Side-chain replacements in a nanobody against a glutaredoxin-like domain

The target is a glutaredoxin-like domain from Actinopolyspora.

Target sequence: MSETATHEVTLLVRRDCPACDTAAAEIDGVCSEMGVSWSTSDVDADAELRAEYGDRVPVILVDGVEHGFWKVEPQRLRAALAR

Starting nanobody, numbered sequentially: QVQLAETGGGLVQPGGARTLSCAASESISSFNMVGWYRQAPGKPRELVAEIASDGITRYGDSLKGRFTISRDNAANTVNLQMNNLAPEDTALYYCNAERWDDASYEDYWGQGTQVTVSS

The two are predicted to dock like this:
């Protein structure tokens, strides 16, 4: 019996961010469909995160690696999570 | 059928520079994302750099500043400029191209070009 790879998705967000709300809804849809865990993290709570990602929030990380930003591309995300 | 061909690999001394080039059998502008990955012996394949159709770039951890990805539409290539190379950069470097829409996703890979940094 082989174990398939599991993935986790992190959405880097900021307060008062409508684009972040839209991205979260898209991620919730894809992750629920595929049984993948996801969470949010506030870029302004960590100076290193703000410096690295603050100019392009929301940012999508898959397994800690930047996958995309500003908007979710559902088909691309599904492909990444199916690997 | 999309074909990607990498060139520019080879042996380089520490501190040196090298440009990798990826030629595509279709227009590079037809892909949503093009980029470079690498795989060192015994390690998983990892992102080096990618550039989206709108020109926005992404880099693997700690590679921004040393590595620069660019697209040359006239030559129909995606290029990776690598500076200040170290033995840790030794790997097989792969070109990748992705294309998607609301209904489909396509993922293409080249055969890879070896970069070896002498110790």
């Amino acid at each position: 019996m082989s174990e398939t790879a599991t993935h986790e998705v992190t959405l880097l967000v900021r307060r008062d961010c409508p684009a972040c709300d839209t991205a979260a809804a898209e991620i919730d849809g894809v992750c629920s469909e595929m049984g993948v865990s996801w969470s949010t993290s506030d870029v302004d709570a960590d100076a290193e995160l703000r410096a690295e990602y603050g100019d392009r929030v929301p940012v999508i990380l898959v397994d800690g690696v930047e996958h995309g930003f500003w908007k979710v591309e559902p088909q691309r995300l599904r492909a990444a999570l199916a690997r | 059928q999309v074909q990607l061909a990498e060139t520019g690999g080879g042996l380089v001394q520490p501190g040196g520079a090298r440009t990798l080039s990826c030629a595509a059998s279709e227009s590079i502008s037809s892909f949503n994302m093009v980029g470079w990955y690498r795989q060192a012996p015994g390690k998983p394949r990892e992102l080096v750099a990618e550039i989206a159709s709108d020109g926005i770039t992404r880099y693997g951890d700690s590679l921004k500043g040393r590595f620069t990805i660019s697209r040359d539409n006239a030559a129909n290539t995606v290029n990776l400029q690598m500076n200040n190379l170290a033995p840790e950069d030794t790997a097989l470097y792969y070109c990748n191209a992705e294309r998607w829409d609301d209904a489909s996703y396509e993922d293409y890979w080249g055969q890879g070009t070896q970069v070896t940094v002498s110790s």

All structures and outcomes here are computed rather than measured, with each effect judged by comparing predicted interfaces.

Design 1. Does E50W give the binder better predicted affinity than its parent, the starting nanobody? Result: No, predicted affinity is poorer. Binder E50, in CDR2, forms a salt bridge with target R76, whereas the variant has no reliable pose. In this background, the neutral tryptophan apparently does not make up for the lost charge pair.

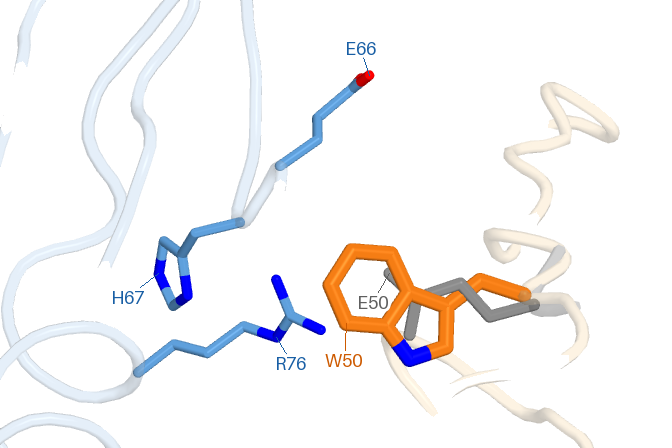
E50W overlaid on the parent's pose near target E66, H67 and R76, with the old side chain gray, the new one orange and target residues blue. Only one of the repeated predictions is pictured each time, with dashes for its possible hydrogen bonds; the discussion ignores those that don't recur across predictions.

Design 2. How does E98D affect recognition of the target? Result: Recognition is predicted to suffer. Binder E98, in CDR3, also pairs with target R76, and the variant cannot be placed with confidence. Aspartate keeps the charge but is one carbon shorter, so reach probably matters.

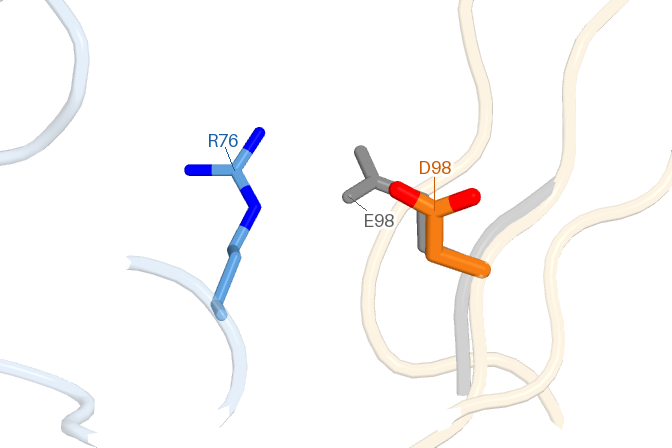
E98D overlaid on the parent's pose beside target R76.

Design 3. What do I56L, A103E, Y105R and D107Y mean for target engagement? Result: Weaker engagement is predicted. In the parent, I56 rests on target F69 and W70, and A103 grazes Q75. Binder Y105 lies along target Q75, R76 and A79 and hydrogen-bonds to R83, which also pairs with binder D107. No clear pose emerges. Removing an acid and adding a base near two target arginines may hurt, but no replacement is isolated.

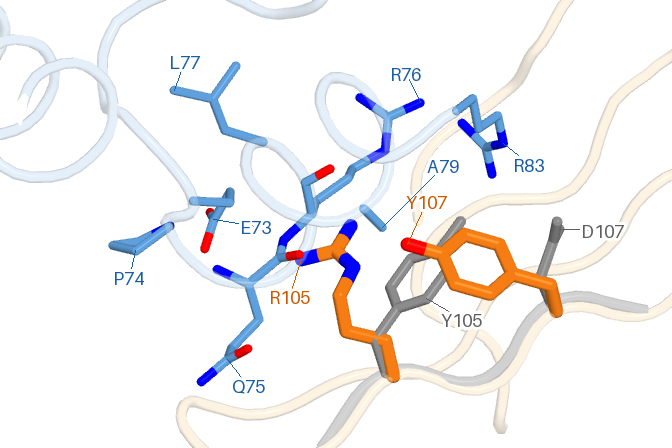
Y105R and D107Y overlaid on the parent's pose near target Q75, R76, A79 and R83.

Design 4. How does a binder with I56M, R58D, W100F and D101L compare with the parent? Result: It is predicted to underperform. The parent's I56 and R58 lean on target F69, its W100 covers E73 and R76, and its D101 skims Q75. Phenylalanine cannot make tryptophan's hydrogen bond to target E73, one of several possible reasons the variant lacks a dependable pose.

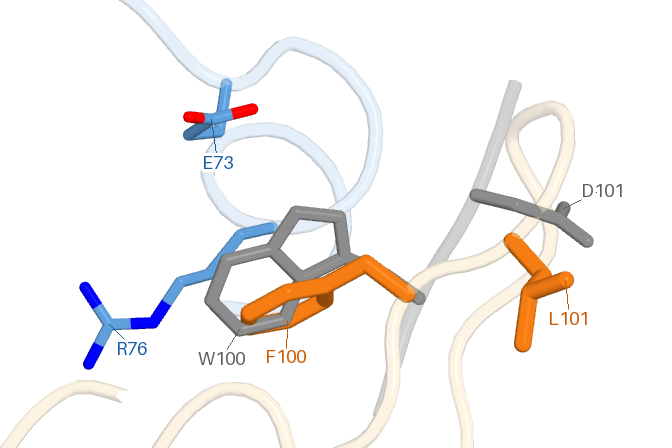
W100F and D101L overlaid on the parent's pose near target E73 and R76.

Design 5. Do R58Y, E98W, W100H and D101T leave binding better or worse? Result: Predicted binding is worse. The replacements alter a contact with target F69, remove binder E98's charge beside target R76 and shrink the ring against E73. The variant's placement is uncertain, and their effects cannot be separated.

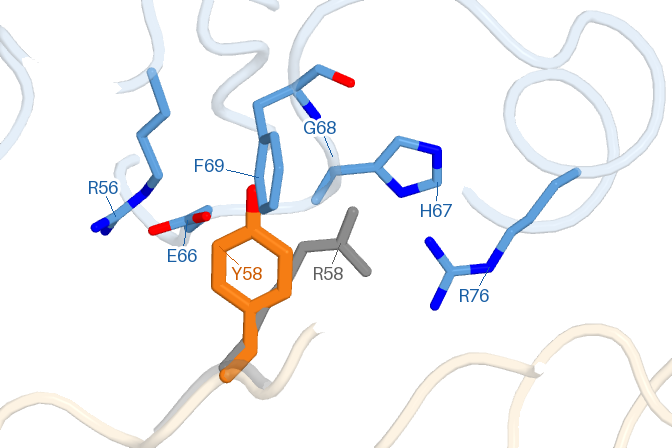
R58Y overlaid on the parent's pose near target E66, F69 and R76.

Design 6. Would the Y105N variant lose grip on the target? Result: Yes, its grip is expected to loosen. Binder Y105 spreads over target helix residues Q75, R76 and A79 and reaches R83. Asparagine is probably too small to cover that surface, and no convincing pose is found. The starting nanobody remains the parent.

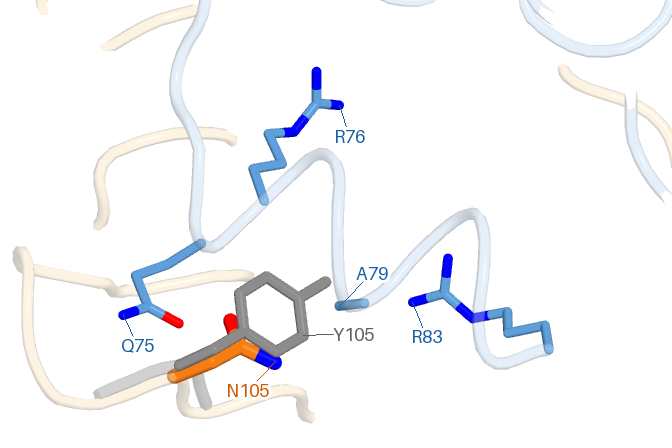
Y105N overlaid on the parent's pose near target Q75, R76, A79 and R83.

Design 7. Do E50W, I56R, R58L and A103L give better predicted affinity than the parent has? Result: Yes, predicted affinity is far better, and this becomes the parent. Binder position 50 trades its salt bridge with target R76 for packing against F69. Binder R56 keeps isoleucine's contacts with target F69 and W70, adds a hydrogen bond to the F69 backbone and a salt bridge with E73, and lies against K71 despite their like charges. Binder L58 touches target E66 and F69 and removes a positive charge near R76, while L103 only brushes target Q75. Elsewhere, binder M33 meets target R76, binder D54 pairs with target K71, and binder D61 approaches the like-charged target E52. No single replacement can take the credit, but since E50W alone is unfavorable, its partners evidently matter.

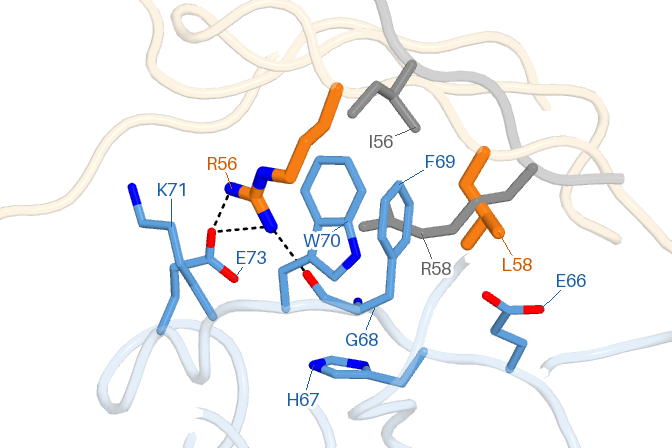
R58L and I56R with target E66, F69, W70, K71 and E73.

Design 8. What is the effect of T57M, L58I, E98G and S104V on recognition? Result: Predicted recognition suffers greatly. The parent's T57 and S104 hardly meet the target, whereas its L58 sits on E66 and F69 and its E98 pairs with R76. The variant has no settled pose. Losing that salt bridge is a plausible cause, in line with design 2, though the other replacements may contribute.

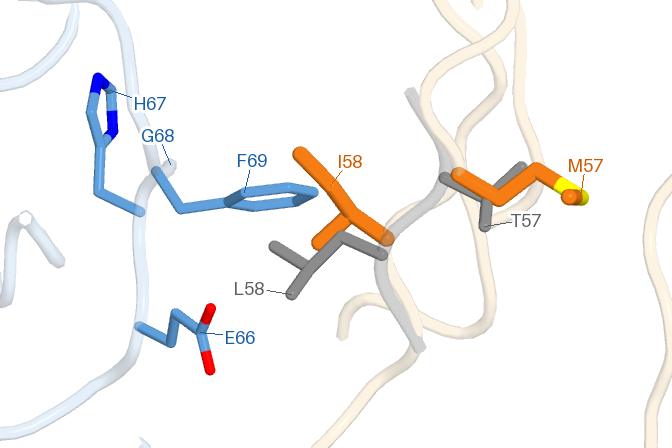
L58I and T57M overlaid on the parent's pose near target E66, H67, G68 and F69.

Design 9. What is the consequence of D102N for engagement? Result: Stronger engagement is predicted, and N102 is carried forward. This CDR3 position makes a backbone hydrogen bond to target Q75 both before and after, so the contacts do not explain the gain from exchanging an acid for a neutral amide.

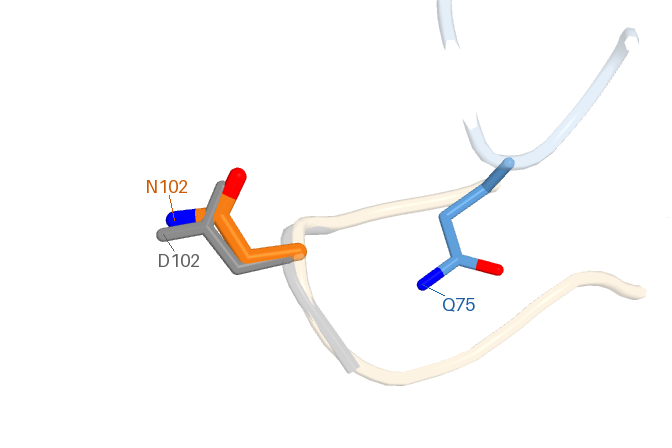
D102N beside target Q75.

Design 10. How does D107Q fare against the parent? Result: It is predicted to underperform by a wide margin. Binder D107 forms a salt bridge with target R83. The variant adopts a different pose, in which Q107 hydrogen-bonds to the backbone of target D16 and rests on P18. This suggests that the charge pair helps hold CDR3 at the original site.

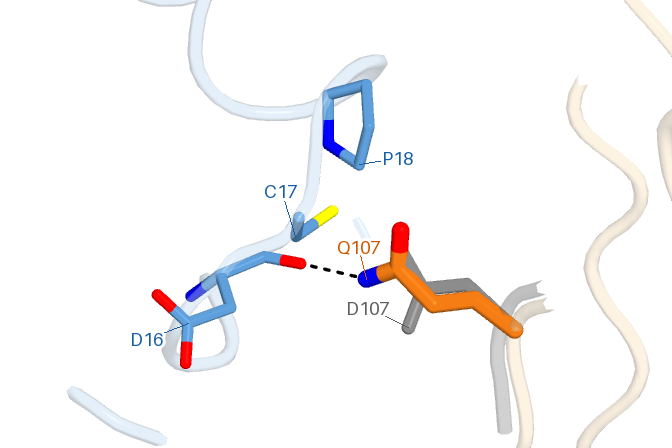
D107Q near target D16, C17 and P18, with the parent overlaid on the new pose.

Design 11. Does R56Y leave the nanobody binding better or worse? Result: Predicted binding is far worse. Binder R56 combines packing on the target's F69 to K71 stretch with a backbone hydrogen bond and a salt bridge to E73. Tyrosine offers a packing surface but no positive charge, which may be why no trustworthy pose appears.

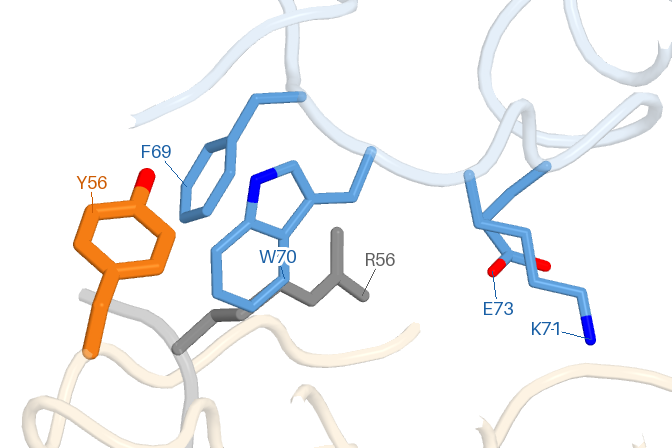
Binder R56Y with target F69, W70, K71 and E73.

Design 12. Would a variant with D54N, R56Q, L58A and D107H lose grip? Result: Yes, its modelled grip loosens sharply. The parent's salt bridges to target K71, E73 and R83 all lose their charged partners, and alanine offers less surface to E66 and F69. Any of these could account for the lack of a clear pose.

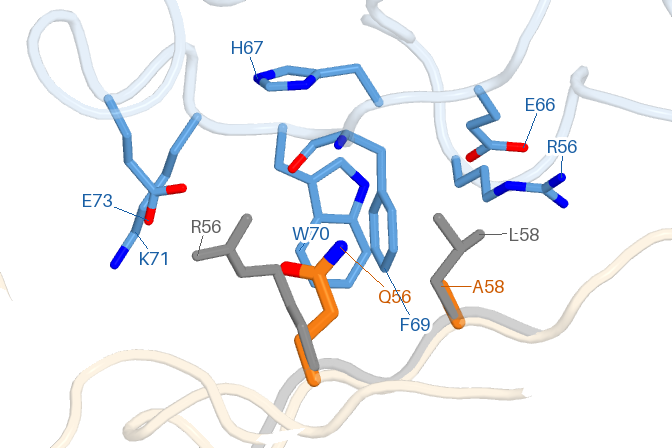
Binder R56Q and L58A overlaid on the parent's pose near target E66, F69, W70, K71 and E73.

Design 13. Do R56H, D101E, N102G and L103K improve on the parent's predicted affinity? Result: No, predicted affinity is far poorer. Histidine is shorter than arginine and mostly neutral, so it is unlikely to keep the bridge to target E73. The three CDR3 replacements near target Q75 may also matter, and the pose is too uncertain to tell.

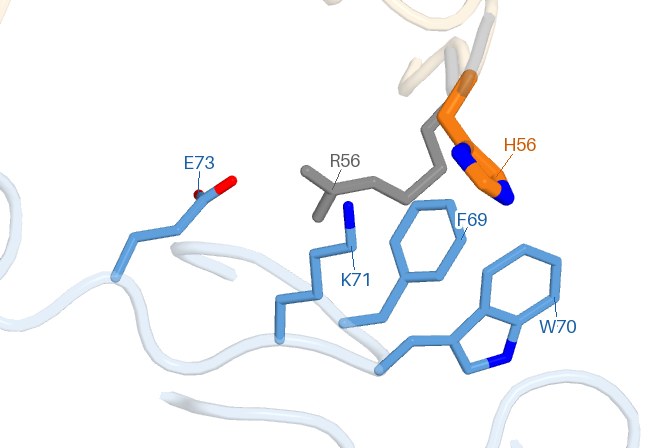
Binder R56H overlaid on the parent's pose near target F69, W70, K71 and E73.

Design 14. How does L58K affect recognition? Result: Recognition is predicted to suffer badly. Binder K58 still touches target E66 and even gains a salt bridge with it, but it loses leucine's contact with F69 and sits near the target's own R56. Lost packing and charge repulsion seem to outweigh the new pair.

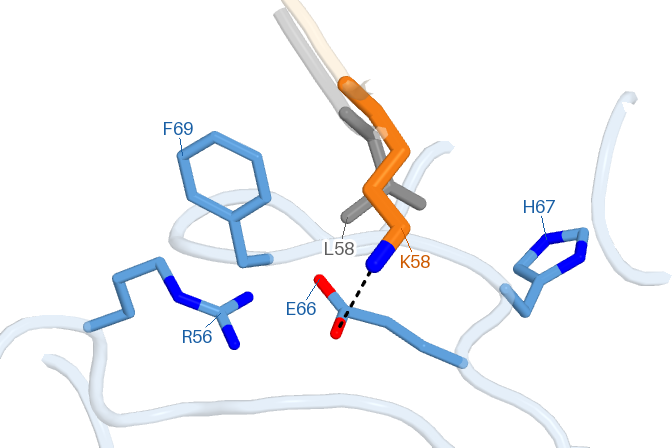
L58K with target R56, E66, H67 and F69.

Design 15. What does D107P do to engagement? Result: Much weaker engagement is predicted. Proline cannot pair with target R83 and also constrains the backbone, and the variant cannot be placed reliably. Together with design 10, this points to a need for the acid.

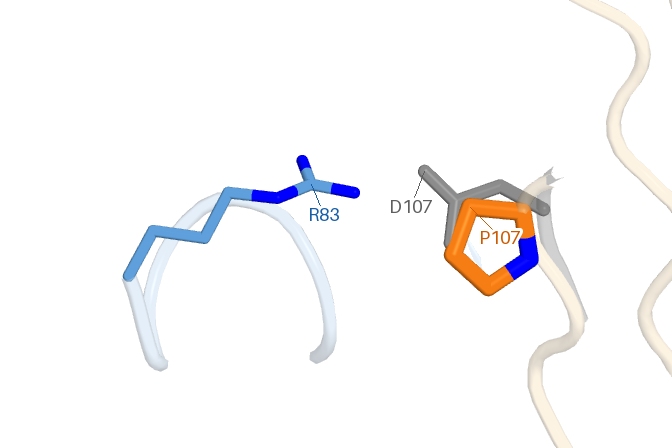
D107P overlaid on the parent's pose beside target R83.

Design 16. How does L103Q compare with the parent? Result: It is predicted to outperform the parent and takes its place. Both side chains make only glancing contact with target Q75, so the contacts offer no explanation. A polar residue may simply suit this edge of the interface.

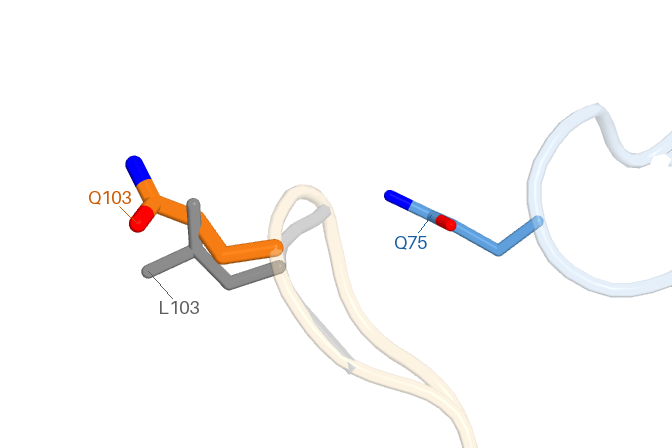
L103Q beside target Q75.

Design 17. Does L58N leave binding better or worse? Result: Computed binding is far worse. Binder L58 lies against target E66 and F69, whereas N58 scarcely reaches E66 and loses F69. As with lysine, giving up nonpolar contact with that ring appears costly.

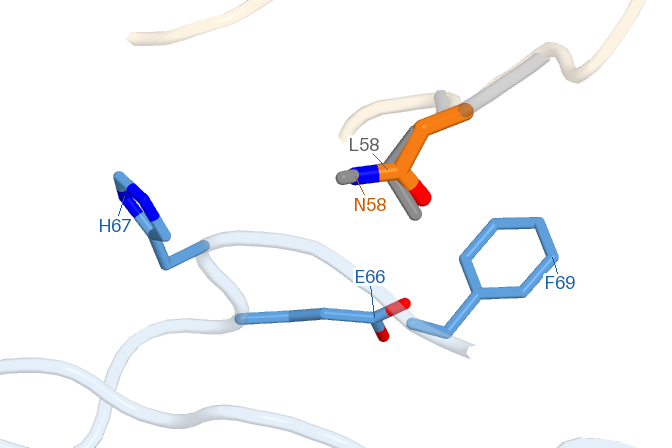
L58N with target E66, H67 and F69.

The best overall is design 16, which carries E50W, I56R, R58L, D102N and A103Q relative to the start. It is predicted to bind far better than the starting nanobody, and its interface is modelled with confidence.

Final sequence: QVQLAETGGGLVQPGGARTLSCAASESISSFNMVGWYRQAPGKPRELVAWIASDGRTLYGDSLKGRFTISRDNAANTVNLQMNNLAPEDTALYYCNAERWDNQSYEDYWGQGTQVTVSS

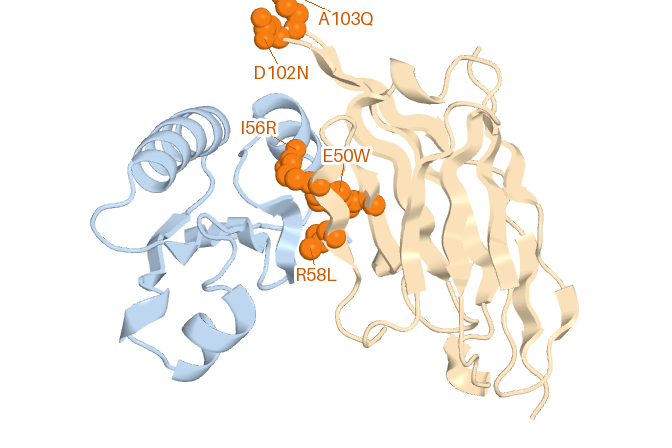
The whole final complex, with the target pale blue, the binder pale orange and side chains that differ from the start shown as orange spheres.

The predictions favor a binder that covers two neighboring patches on this target. Around target F69, they favor nonpolar packing from CDR2, with leucine at binder position 58 and, in the company of the other design 7 replacements, tryptophan at 50. Arginine at binder position 56 lies along the adjoining loop and reaches target E73, while binder D54 complements target K71.

Along the target's helix and the R83 beyond it, the predictions favor acids and aromatic rings from CDR3. Binder E98 pairs with target R76, binder D107 pairs with target R83, and binder Y105 and W100 cover the helix, although W100 is never varied alone. At the edge near target Q75, neutral amides are preferred at binder positions 102 and 103, for reasons the contacts leave open.

The predictions argue against shortening the binder's acid at 98, removing its charge at 56 or 107, shrinking its ring at 105, or introducing E50W by itself. They also disfavor lysine or asparagine at 58, where even a new salt bridge does not appear to repay the lost contact with target F69.